The starting design is an 88-residue minibinder directed at a 3-hydroxyacyl-[acyl-carrier-protein] dehydratase from Paenibacillaceae. It pairs its second strand with a strand of the target and lays its first and third helices over a largely hydrophobic surface alongside. All structures and binding outcomes described here come from prediction; none has been measured.

Target sequence: MEIPVTSVLPHRYPFLLIDRVTEVEPGVWARGYKNVSINEWFFQGHFPDEPIMPGVFIAEAMGQLGAFAIHKPDQAPSVGMIASMKEIKFNKPVGPGDRLDLFYEVMSHKGPFVKGNAQASVNGETVAKVAEMIVFLKGAEGK

Starting binder sequence: GDDFYDFLADFFDNYDDIEDVKEALEDVADKLKKKDVDVYTDMEEDDDYAVIDFGIPGEDYGDLSDEVLMLLAMAAYLFLRLFELLNQ

The predicted pose of the binder on its target:
Amino acid sequence: MEIPVTSVLPHRYPFLLIDRVTEVEPGVWARGYKNVSINEWFFQGHFPDEPIMPGVFIAEAMGQLGAFAIHKPDQAPSVGMIASMKEIKFNKPVGPGDRLDLFYEVMSHKGPFVKGNAQASVNGETVAKVAEMIVFLKGAEGK
Amino acid sequence: GDDFYDFLADFFDNYDDIEDVKEALEDVADKLKKKDVDVYTDMEEDDDYAVIDFGIPGEDYGDLSDEVLMLLAMAAYLFLRLFELLNQ
Repeated sequence: MEIPVTSVLPHRYPFLLIDRVTEVEPGVWARGYKNVSINEWFFQGHFPDEPIMPGVFIAEAMGQLGAFAIHKPDQAPSVGMIASMKEIKFNKPVGPGDRLDLFYEVMSHKGPFVKGNAQASVNGETVAKVAEMIVFLKGAEGK
Repeated sequence: GDDFYDFLADFFDNYDDIEDVKEALEDVADKLKKKDVDVYTDMEEDDDYAVIDFGIPGEDYGDLSDEVLMLLAMAAYLFLRLFELLNQ
């Protein structure tokens, strides 16, 4: 079951980094993906002869998926910001033509904070992972 | 209210160089320290690449103001950028 990403995240181009959320176990985990194209804005200058998706945006994509894992249908969209990371690794470069498959598993959810582990993969091979990531969920209306 | 998005919008134009990122990170860390928030950062050699940590000791995020949480987020993204530049 797919949930419209714009119904959960207030992010718009260029900061919305999830094309589709493909599975959600509410409060437990979510799966989704981003297709990485040659036209991505973050390839301007990164790098002229070798387009590589910046690790900071791979991490942001994993954090955005965390918002979907705990989102409830009657809840206003939240702006997610990464507040902490433990054991984050970037294993392989990600570039144009890759489909970035994302997984976020909730470890705890207290107030506006969600803690989880996450992983990104391309063709079934891990390209990034984090053992614990805390995302601060700020309401779009109330900050 | 647009400071975080302004920060992200110019991210790679302003933070292509290790020294610029270090300076920006130091500036944000100083602001956090003036608010009695010490940020934990660690980069370890494990296996064949660095494994990094970022956060606040004790995971006591619930008492922090929105302003402090915004600064913390900025620091997190700068630290990720620093890690990326160091591992190119």

Binder residues 52 to 54 hydrogen-bond to the target backbone at Met85, Glu87 and Ile88. The first helix covers target Phe15, Val56 and Phe57, while the third runs from target Phe113 and Phe136 across Met81 and Ile82 to His46. All mutations are in the binder, and each mutant is built from, and compared with, the best design so far.

## Mutant 1

Phe54→Met + Glu84→Lys replaces a ring lying against target Ala83 and Met85, and an acid hydrogen-bonded to target His46 and the Gly55 backbone. Predicted affinity is much lower, and the starting design stays. No reliable binding pose emerges, so any harm from the charge reversal or the lost ring is conjecture.

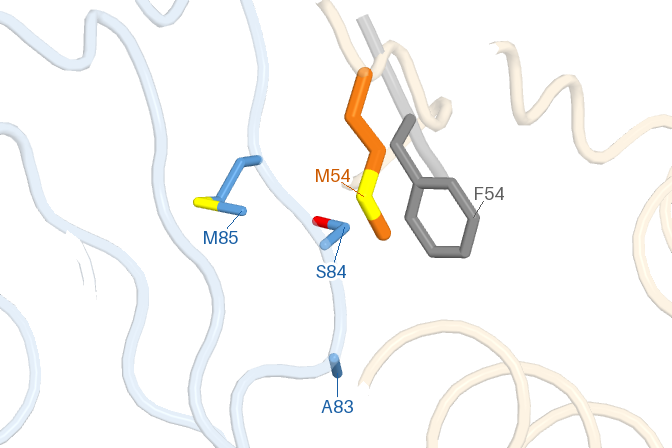
Phe54→Met beside target Ala83, Ser84 and Met85, with the old side chain gray, the new one orange and target residues blue. Only one of the repeated predictions is pictured each time, with dashes for its possible hydrogen bonds; the text counts only contacts that most of the models share.

## Mutant 2

In Ala29→Leu + Asp53→Asn, the alanine has no lasting target contact, and the aspartate hydrogen-bonds to the backbone of target Glu87. Predicted affinity is higher, and both mutations are carried forward. Asn53 keeps the bond, and binder Ile52 gains contact with target Phe90. Removing a negative charge beside a glutamate may help, though Leu29 could also contribute through the binder's fold.

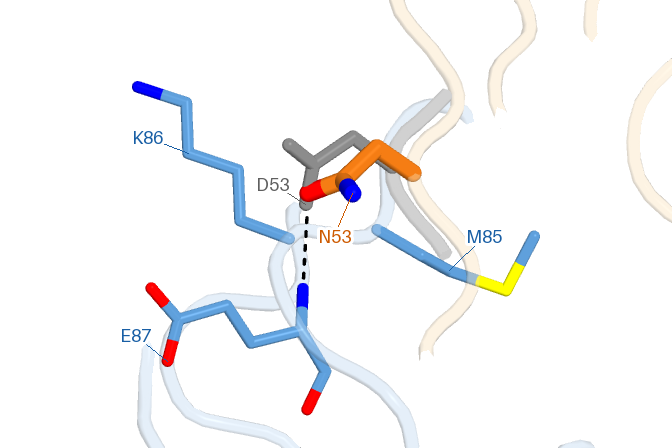
Asp53→Asn beside target Met85, Lys86 and Glu87.

## Mutant 3

Ile52→Leu + Glu84→Asp alters a strand residue touching target Ile88 and Phe90, and shortens the acid bonded to target His46 and Gly55. The pair gives higher predicted affinity and is retained. Leu52 preserves the strand pairing. Asp84 gives up the His46 hydrogen bond but bonds to the backbone of both target Gly55 and Val56. These begin a helix, where free amide groups suit a carboxylate, which may explain the gain.

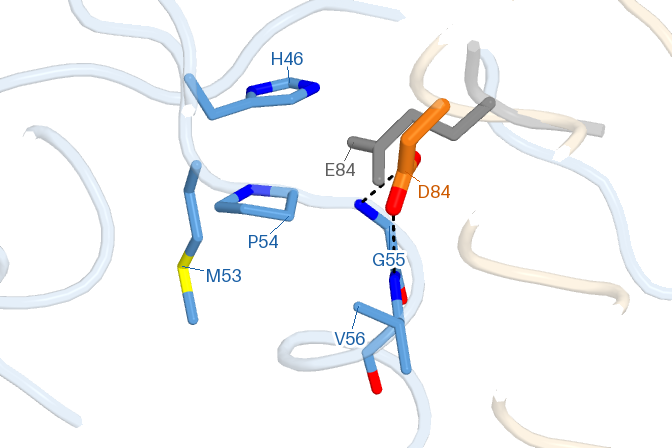
Glu84→Asp among target His46, Pro54, Gly55 and Val56.

## Mutant 4

Phe12→Met + Ala76→Trp changes a ring contacting target Trp41, Phe42 and Phe57, among others, and an alanine that only grazes target Ile82 and Met85. Predicted affinity falls sharply. Met12 retains part of its patch, and Trp76 reaches target Ala59, Ile82, Met85 and Ile88, but binder Phe4 and Tyr5 lose contacts. The bulky indole may disturb how the helices sit.

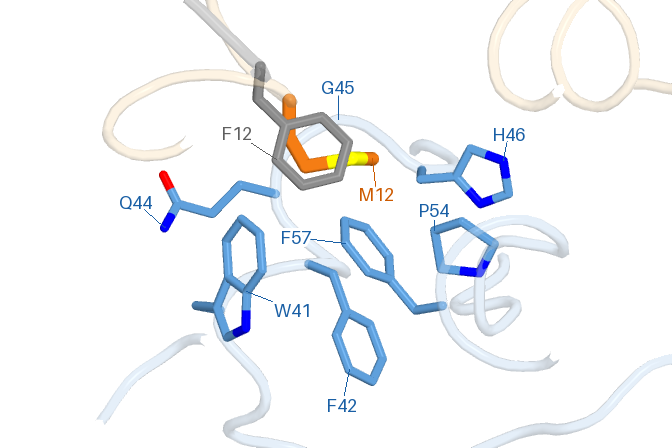
Phe12→Met near target Trp41, Phe42, His46, Pro54 and Phe57.

## Mutant 5

Asp46→Thr + Leu69→Ala combines a position without steady target contact and a leucine resting on target Phe113 and Phe136. Predicted affinity is essentially unchanged, and neither mutation is kept. Ala69 still meets both rings, suggesting that a large side chain is dispensable here.

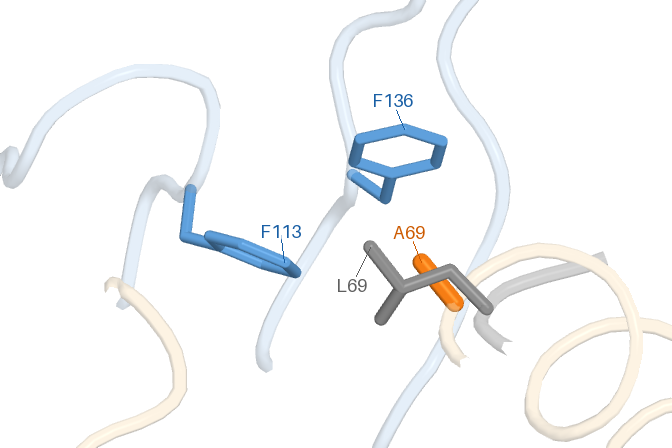
Leu69→Ala against target Phe113 and Phe136.

## Mutant 6

Ala9→Pro + Asp16→Tyr + Tyr49→Glu + Met70→Glu changes four sites. Beforehand, Ala9 brushes target Phe15, Asp16 has no stable partner, Tyr49 lies against target Lys89, and Met70 against target Met81. Predicted affinity rises, and all four mutations enter the best design so far.

Glu49 and Glu70 keep those contacts and add salt bridges to target Lys89 and Lys138, respectively. Tyr16 reaches target Gly45, while Pro9 makes no steady contact. Glutamate plausibly suits these sites because its methylene groups pack while its tip pairs with lysine, although no single mutation can be credited.

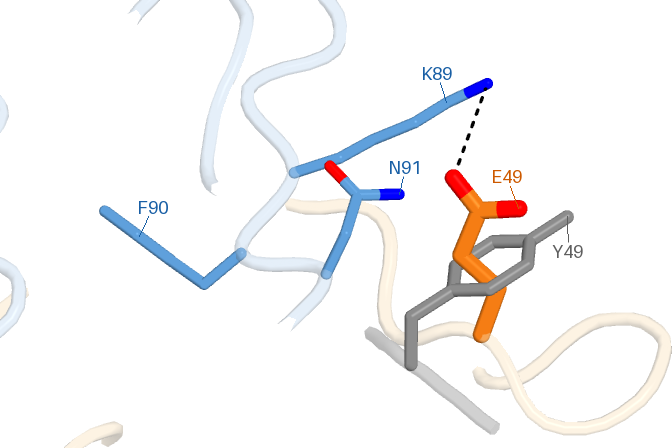
Tyr49→Glu beside target Lys89, Phe90 and Asn91.

## Mutant 7

In Asp2→Tyr + Tyr61→Trp + Leu72→Asn + Asp84→Ile, the original Asp2 pairs with target Lys138, Tyr61 and Leu72 both touch target Ala83, and Asp84 bonds to target Gly55 and Val56. The result is a much lower predicted affinity. Trp61 and Asn72 remain engaged, but Tyr2 loses the salt bridge and Ile84 cannot accept the backbone hydrogen bonds. Losing these polar anchors is a likely cause.

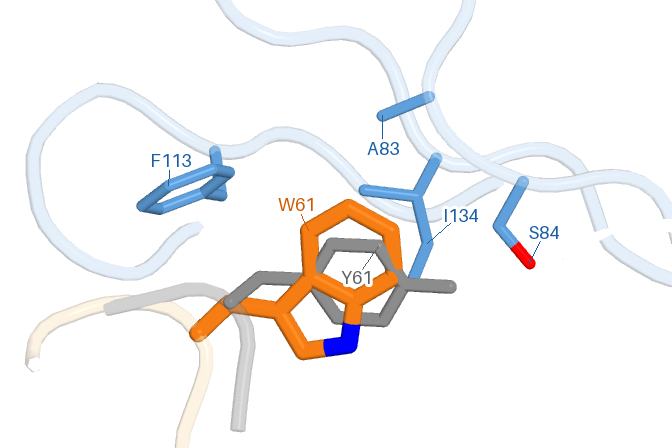
Tyr61→Trp near target Ala83, Ser84, Phe113 and Ile134.

## Mutant 8

Leu8→Phe + Phe11→Gln + Phe54→Leu + Asp84→His replaces residues that contact, in order, target Phe15, Val56 and Phe57, Met85, and the helix start at Gly55. Predicted affinity is far lower. Phe8 still touches target Phe15, but Gln11 disengages, Leu54 retains only its backbone bond, and His84 lacks the bond to target Val56. Several losses probably add together.

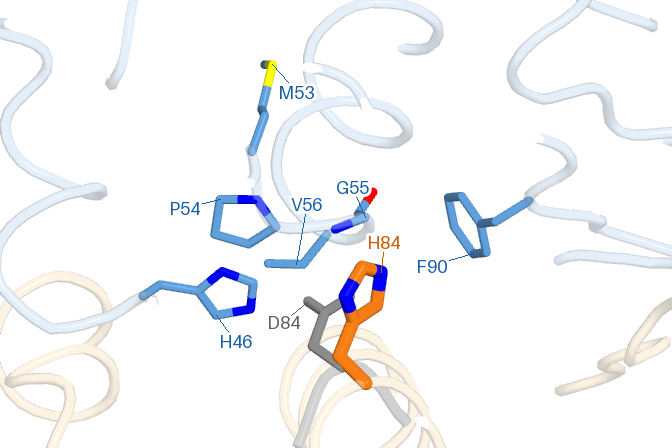
Asp84→His among target His46, Pro54, Gly55, Val56 and Phe90.

## Mutant 9

Asp2→Ser + Phe54→Leu + Asp66→Glu + Arg81→Leu alters the salt bridge partner of target Lys138, the ring on target Met85, and two residues with only marginal contacts. This mutant has lower predicted affinity. Glu66 forms a bridge to target Lys138 as Ser2 loses one, and Leu81 remains marginal. Leu54 again fails to pack against target Met85, which may account for part of the decline.

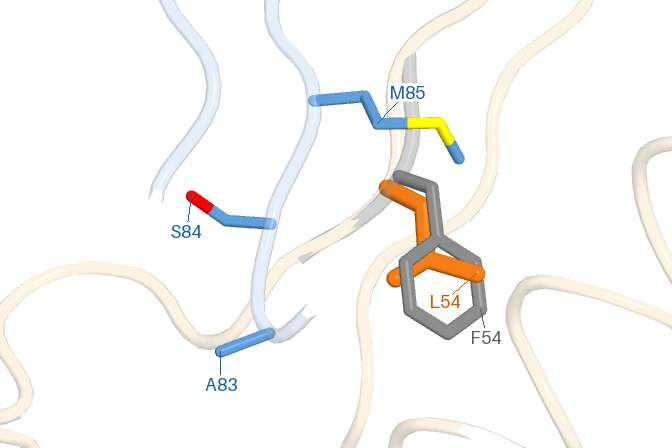
Phe54→Leu beside target Ala83, Ser84 and Met85.

## Mutant 10

Asp13→Asn + Phe54→Ile changes an acid that skims target Gln44, along with the ring on target Met85. Predicted affinity drops. Asn13 has no steady partner, while Ile54 keeps both the backbone bond and the side-chain contact. The contacts offer no clear explanation.

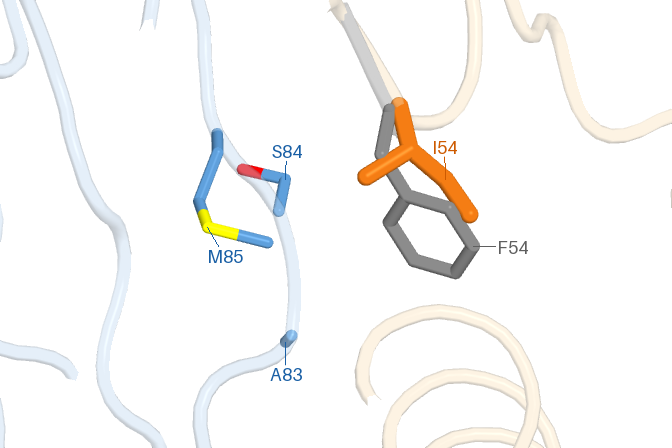
Phe54→Ile beside target Ala83, Ser84 and Met85.

## Mutant 11

With Tyr16→Leu + Leu69→Met, the residues replaced lie on target Gly45 and on target Phe113 and Phe136, respectively. Predicted affinity is lower. Both new side chains keep those partners, but binder Phe11 loses target Val56 and Phe57, so the cost may arise indirectly in the first helix.

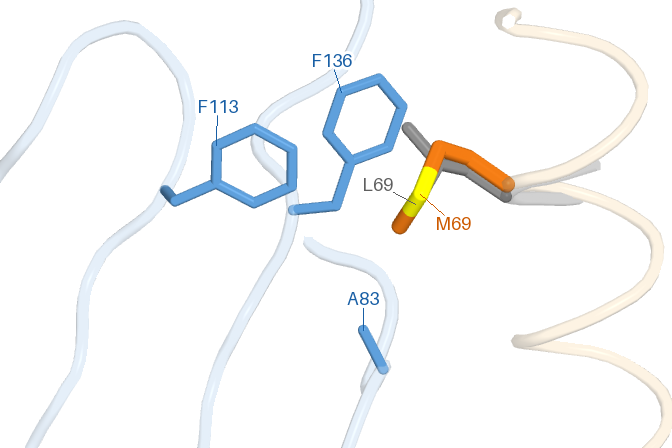
Leu69→Met near target Ala83, Phe113 and Phe136.

## Mutant 12

Gly1→Asn + Leu52→Trp modifies the terminal residue, which scarcely reaches target Lys138, and a leucine whose backbone pairs with target Glu87 and Ile88. A large fall in predicted affinity follows. Asn1 makes no lasting contact, and Trp52 keeps the pairing, though binder Glu49 no longer rests against target Lys89. The indole may be too large, but these small contact changes do not establish that.

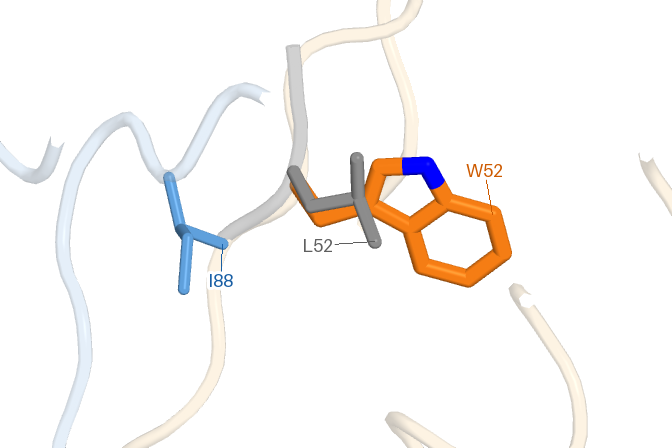
Leu52→Trp next to target Ile88.

## Mutant 13

Phe54→Tyr + Tyr61→Phe adds a hydroxyl to the ring on target Met85 and removes one from the ring on target Ala83, Phe113 and Ile134. Predicted affinity comes out lower. Both rings keep their partners, and Tyr54 also touches target Ala83, so the contacts leave the result unexplained. Burying the new hydroxyl is one possible cost.

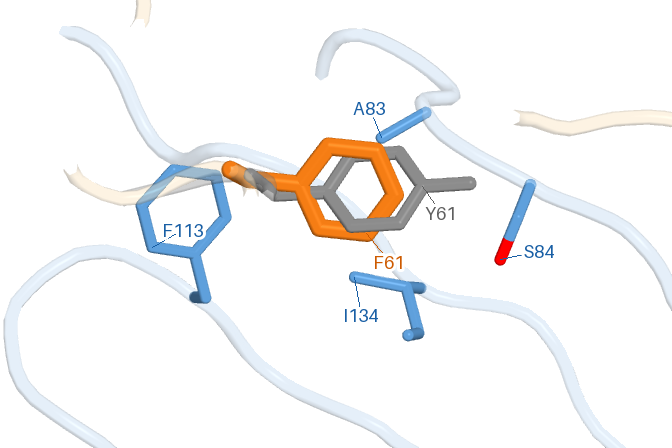
Tyr61→Phe near target Ala83, Ser84, Phe113 and Ile134.

## Mutant 14

Phe11→Asn + Leu52→Asp substitutes polar residues for the ring on target Val56 and Phe57 and the leucine paired with target Glu87 and Ile88. Predicted affinity is much lower. The binder shifts on the target, Asn11 makes no stable contact, and Asp52 loses the backbone bond to target Ile88. Both sites appear to need nonpolar side chains.

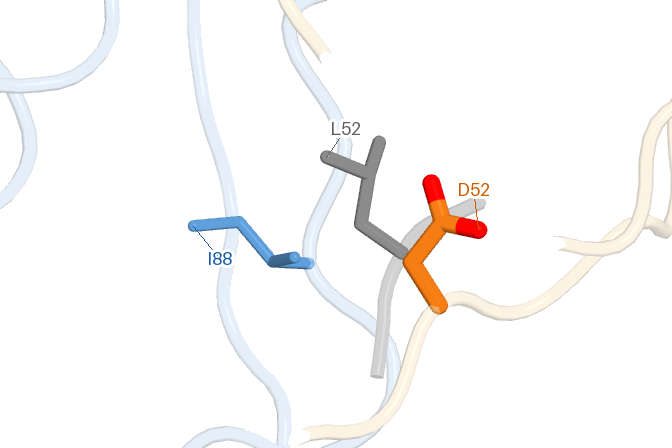
Leu52→Asp next to target Ile88.

## Mutant 15

Leu52→Met + Asn53→Met + Tyr61→Ile + Ala73→Trp changes two strand residues bonded to target Glu87, the ring over target Ala83, Phe113 and Ile134, and an alanine against target Met81. Predicted affinity declines steeply. Met52 and Trp73 gain hydrophobic contacts, but Met53 loses its hydrogen bond and Ile61 keeps only target Phe113. As in mutant 4, tryptophan in the third helix accompanies lost contacts at binder Phe4 and Tyr5, suggesting crowding.

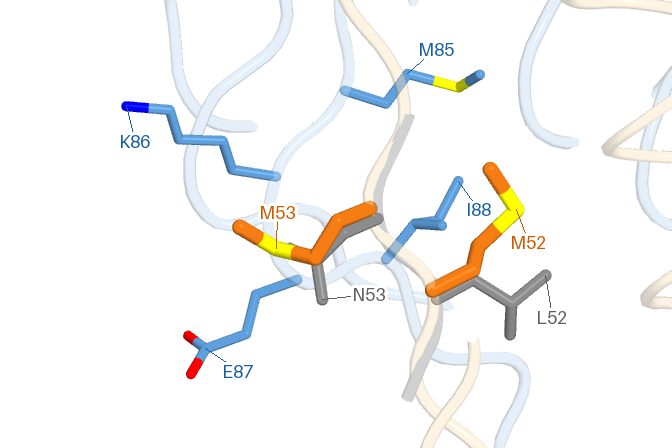
Leu52→Met + Asn53→Met along target Met85, Lys86, Glu87 and Ile88.

## Mutant 16

Phe11→Leu + Ala76→Gly shrinks the side chain on target Val56 and Phe57 and removes the methyl group on target Ile82. The mutant's predicted affinity is far lower. Leu11 only grazes target Val56, and Gly76 has no steady contact. Poorer packing is the likely reason, and glycine may also destabilize the helix.

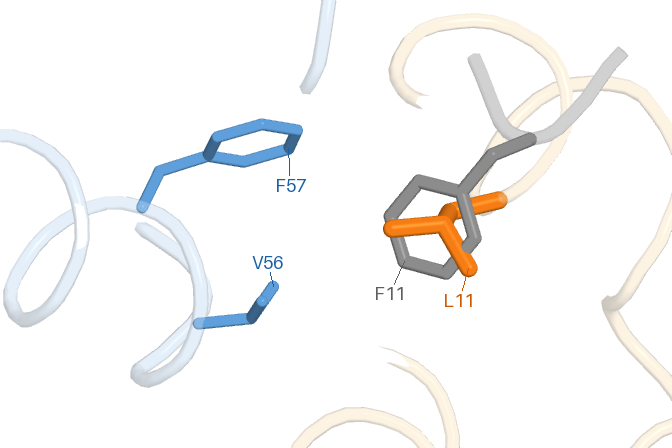
Phe11→Leu against target Val56 and Phe57.

## Mutant 17

Tyr16→Gly + Ala24→Met removes the ring on target Gly45 and enlarges a second-helix residue with no regular target partner. Predicted affinity is lower. Neither new residue holds a target contact, and binder Phe11 again loses target Val56 and Phe57. Together with mutant 11, this suggests that Tyr16 helps position the first helix.

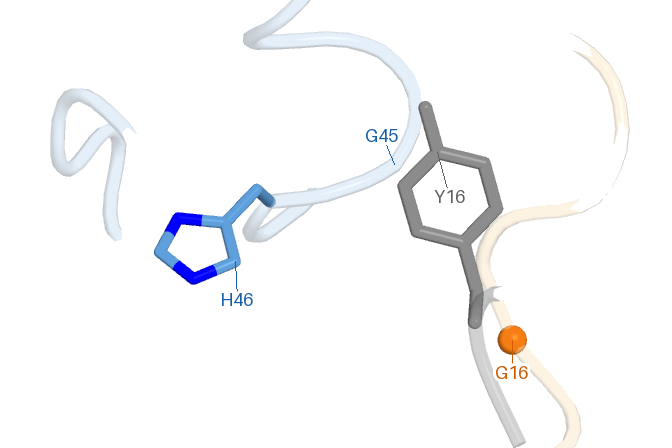
Tyr16→Gly beside target Gly45 and His46.

## Mutant 18

Tyr5→Glu + Phe83→Leu replaces one ring lying on target Phe15 and Val79 and another on target Phe90. Predicted affinity ends up much lower. Neither replacement maintains contact with the target. A carboxylate probably suits the first nonpolar patch poorly, and leucine may be too short for the second, but their shares cannot be separated.

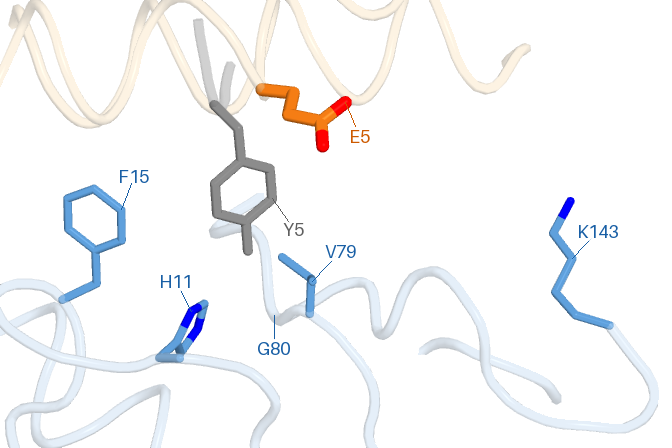
Tyr5→Glu near target His11, Phe15, Val79, Gly80 and Lys143.

## Mutant 19

In Phe12→Ile + Ala50→Trp, the phenylalanine contacts target Pro14, Phe15, Trp41 and Phe57, while the alanine lightly brushes target residues 88 to 90. Predicted affinity stays about the same, and the mutations are not adopted. Ile12 keeps only target Trp41, and Trp50 remains peripheral. Position 12 thus seems more tolerant than its broad contacts imply, which points toward Trp76 as the larger problem in mutant 4.

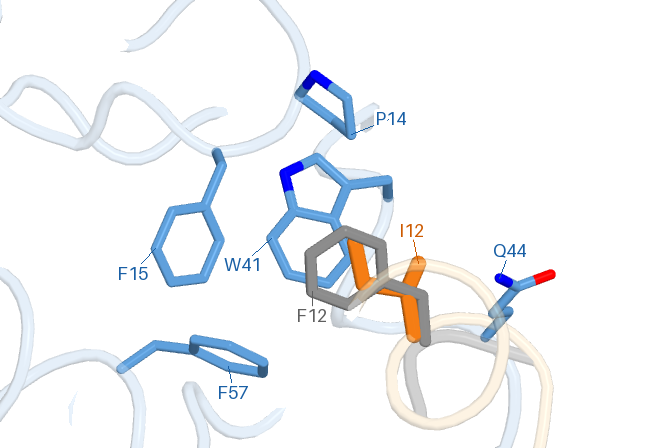
Phe12→Ile among target Pro14, Phe15, Trp41, Gln44 and Phe57.

## The final design and what the target favors

The best design overall is mutant 6, whose predicted affinity is much higher than that of the starting design. It carries Ala9→Pro + Asp16→Tyr + Ala29→Leu + Tyr49→Glu + Ile52→Leu + Asp53→Asn + Met70→Glu + Glu84→Asp, and its interface is modelled with confidence.

Final binder sequence: GDDFYDFLPDFFDNYYDIEDVKEALEDVLDKLKKKDVDVYTDMEEDDDEAVLNFGIPGEDYGDLSDEVLELLAMAAYLFLRLFDLLNQ

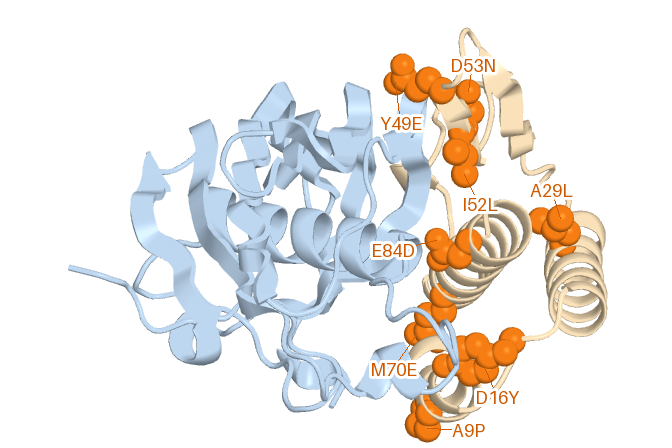
The final complex, with the target pale blue, the binder pale orange and side chains that differ from the start as orange spheres.

Because every mutant combines mutations, preferences at single positions remain inferences. The predictions favor a binder strand paired with target residues 85 to 88, bearing leucine at 52, a neutral hydrogen-bonding asparagine at 53 and phenylalanine at 54. Around it, they favor aromatic side chains on the binder: Tyr5 on target Phe15, Phe11 on target Val56 and Phe57, Tyr16 on target Gly45, Tyr61 on target Phe113 and Ile134, and Phe83 on target Phe90. Acids fare well where they have a defined partner, with binder Asp84 at the backbone of target Gly55 and Val56, and binder Glu49 and Glu70 opposite target Lys89 and Lys138.

Binder positions 12 and 69 appear to tolerate smaller nonpolar residues, while 73 and 76 are best left as alanine. The predictions disfavor tryptophan at 52, 73 or 76, glycine at 76, polar residues at 11 or 52, and loss of the carboxylate at 84. They favor side chains that fit the available space over larger ones that add contacts at their neighbors' expense.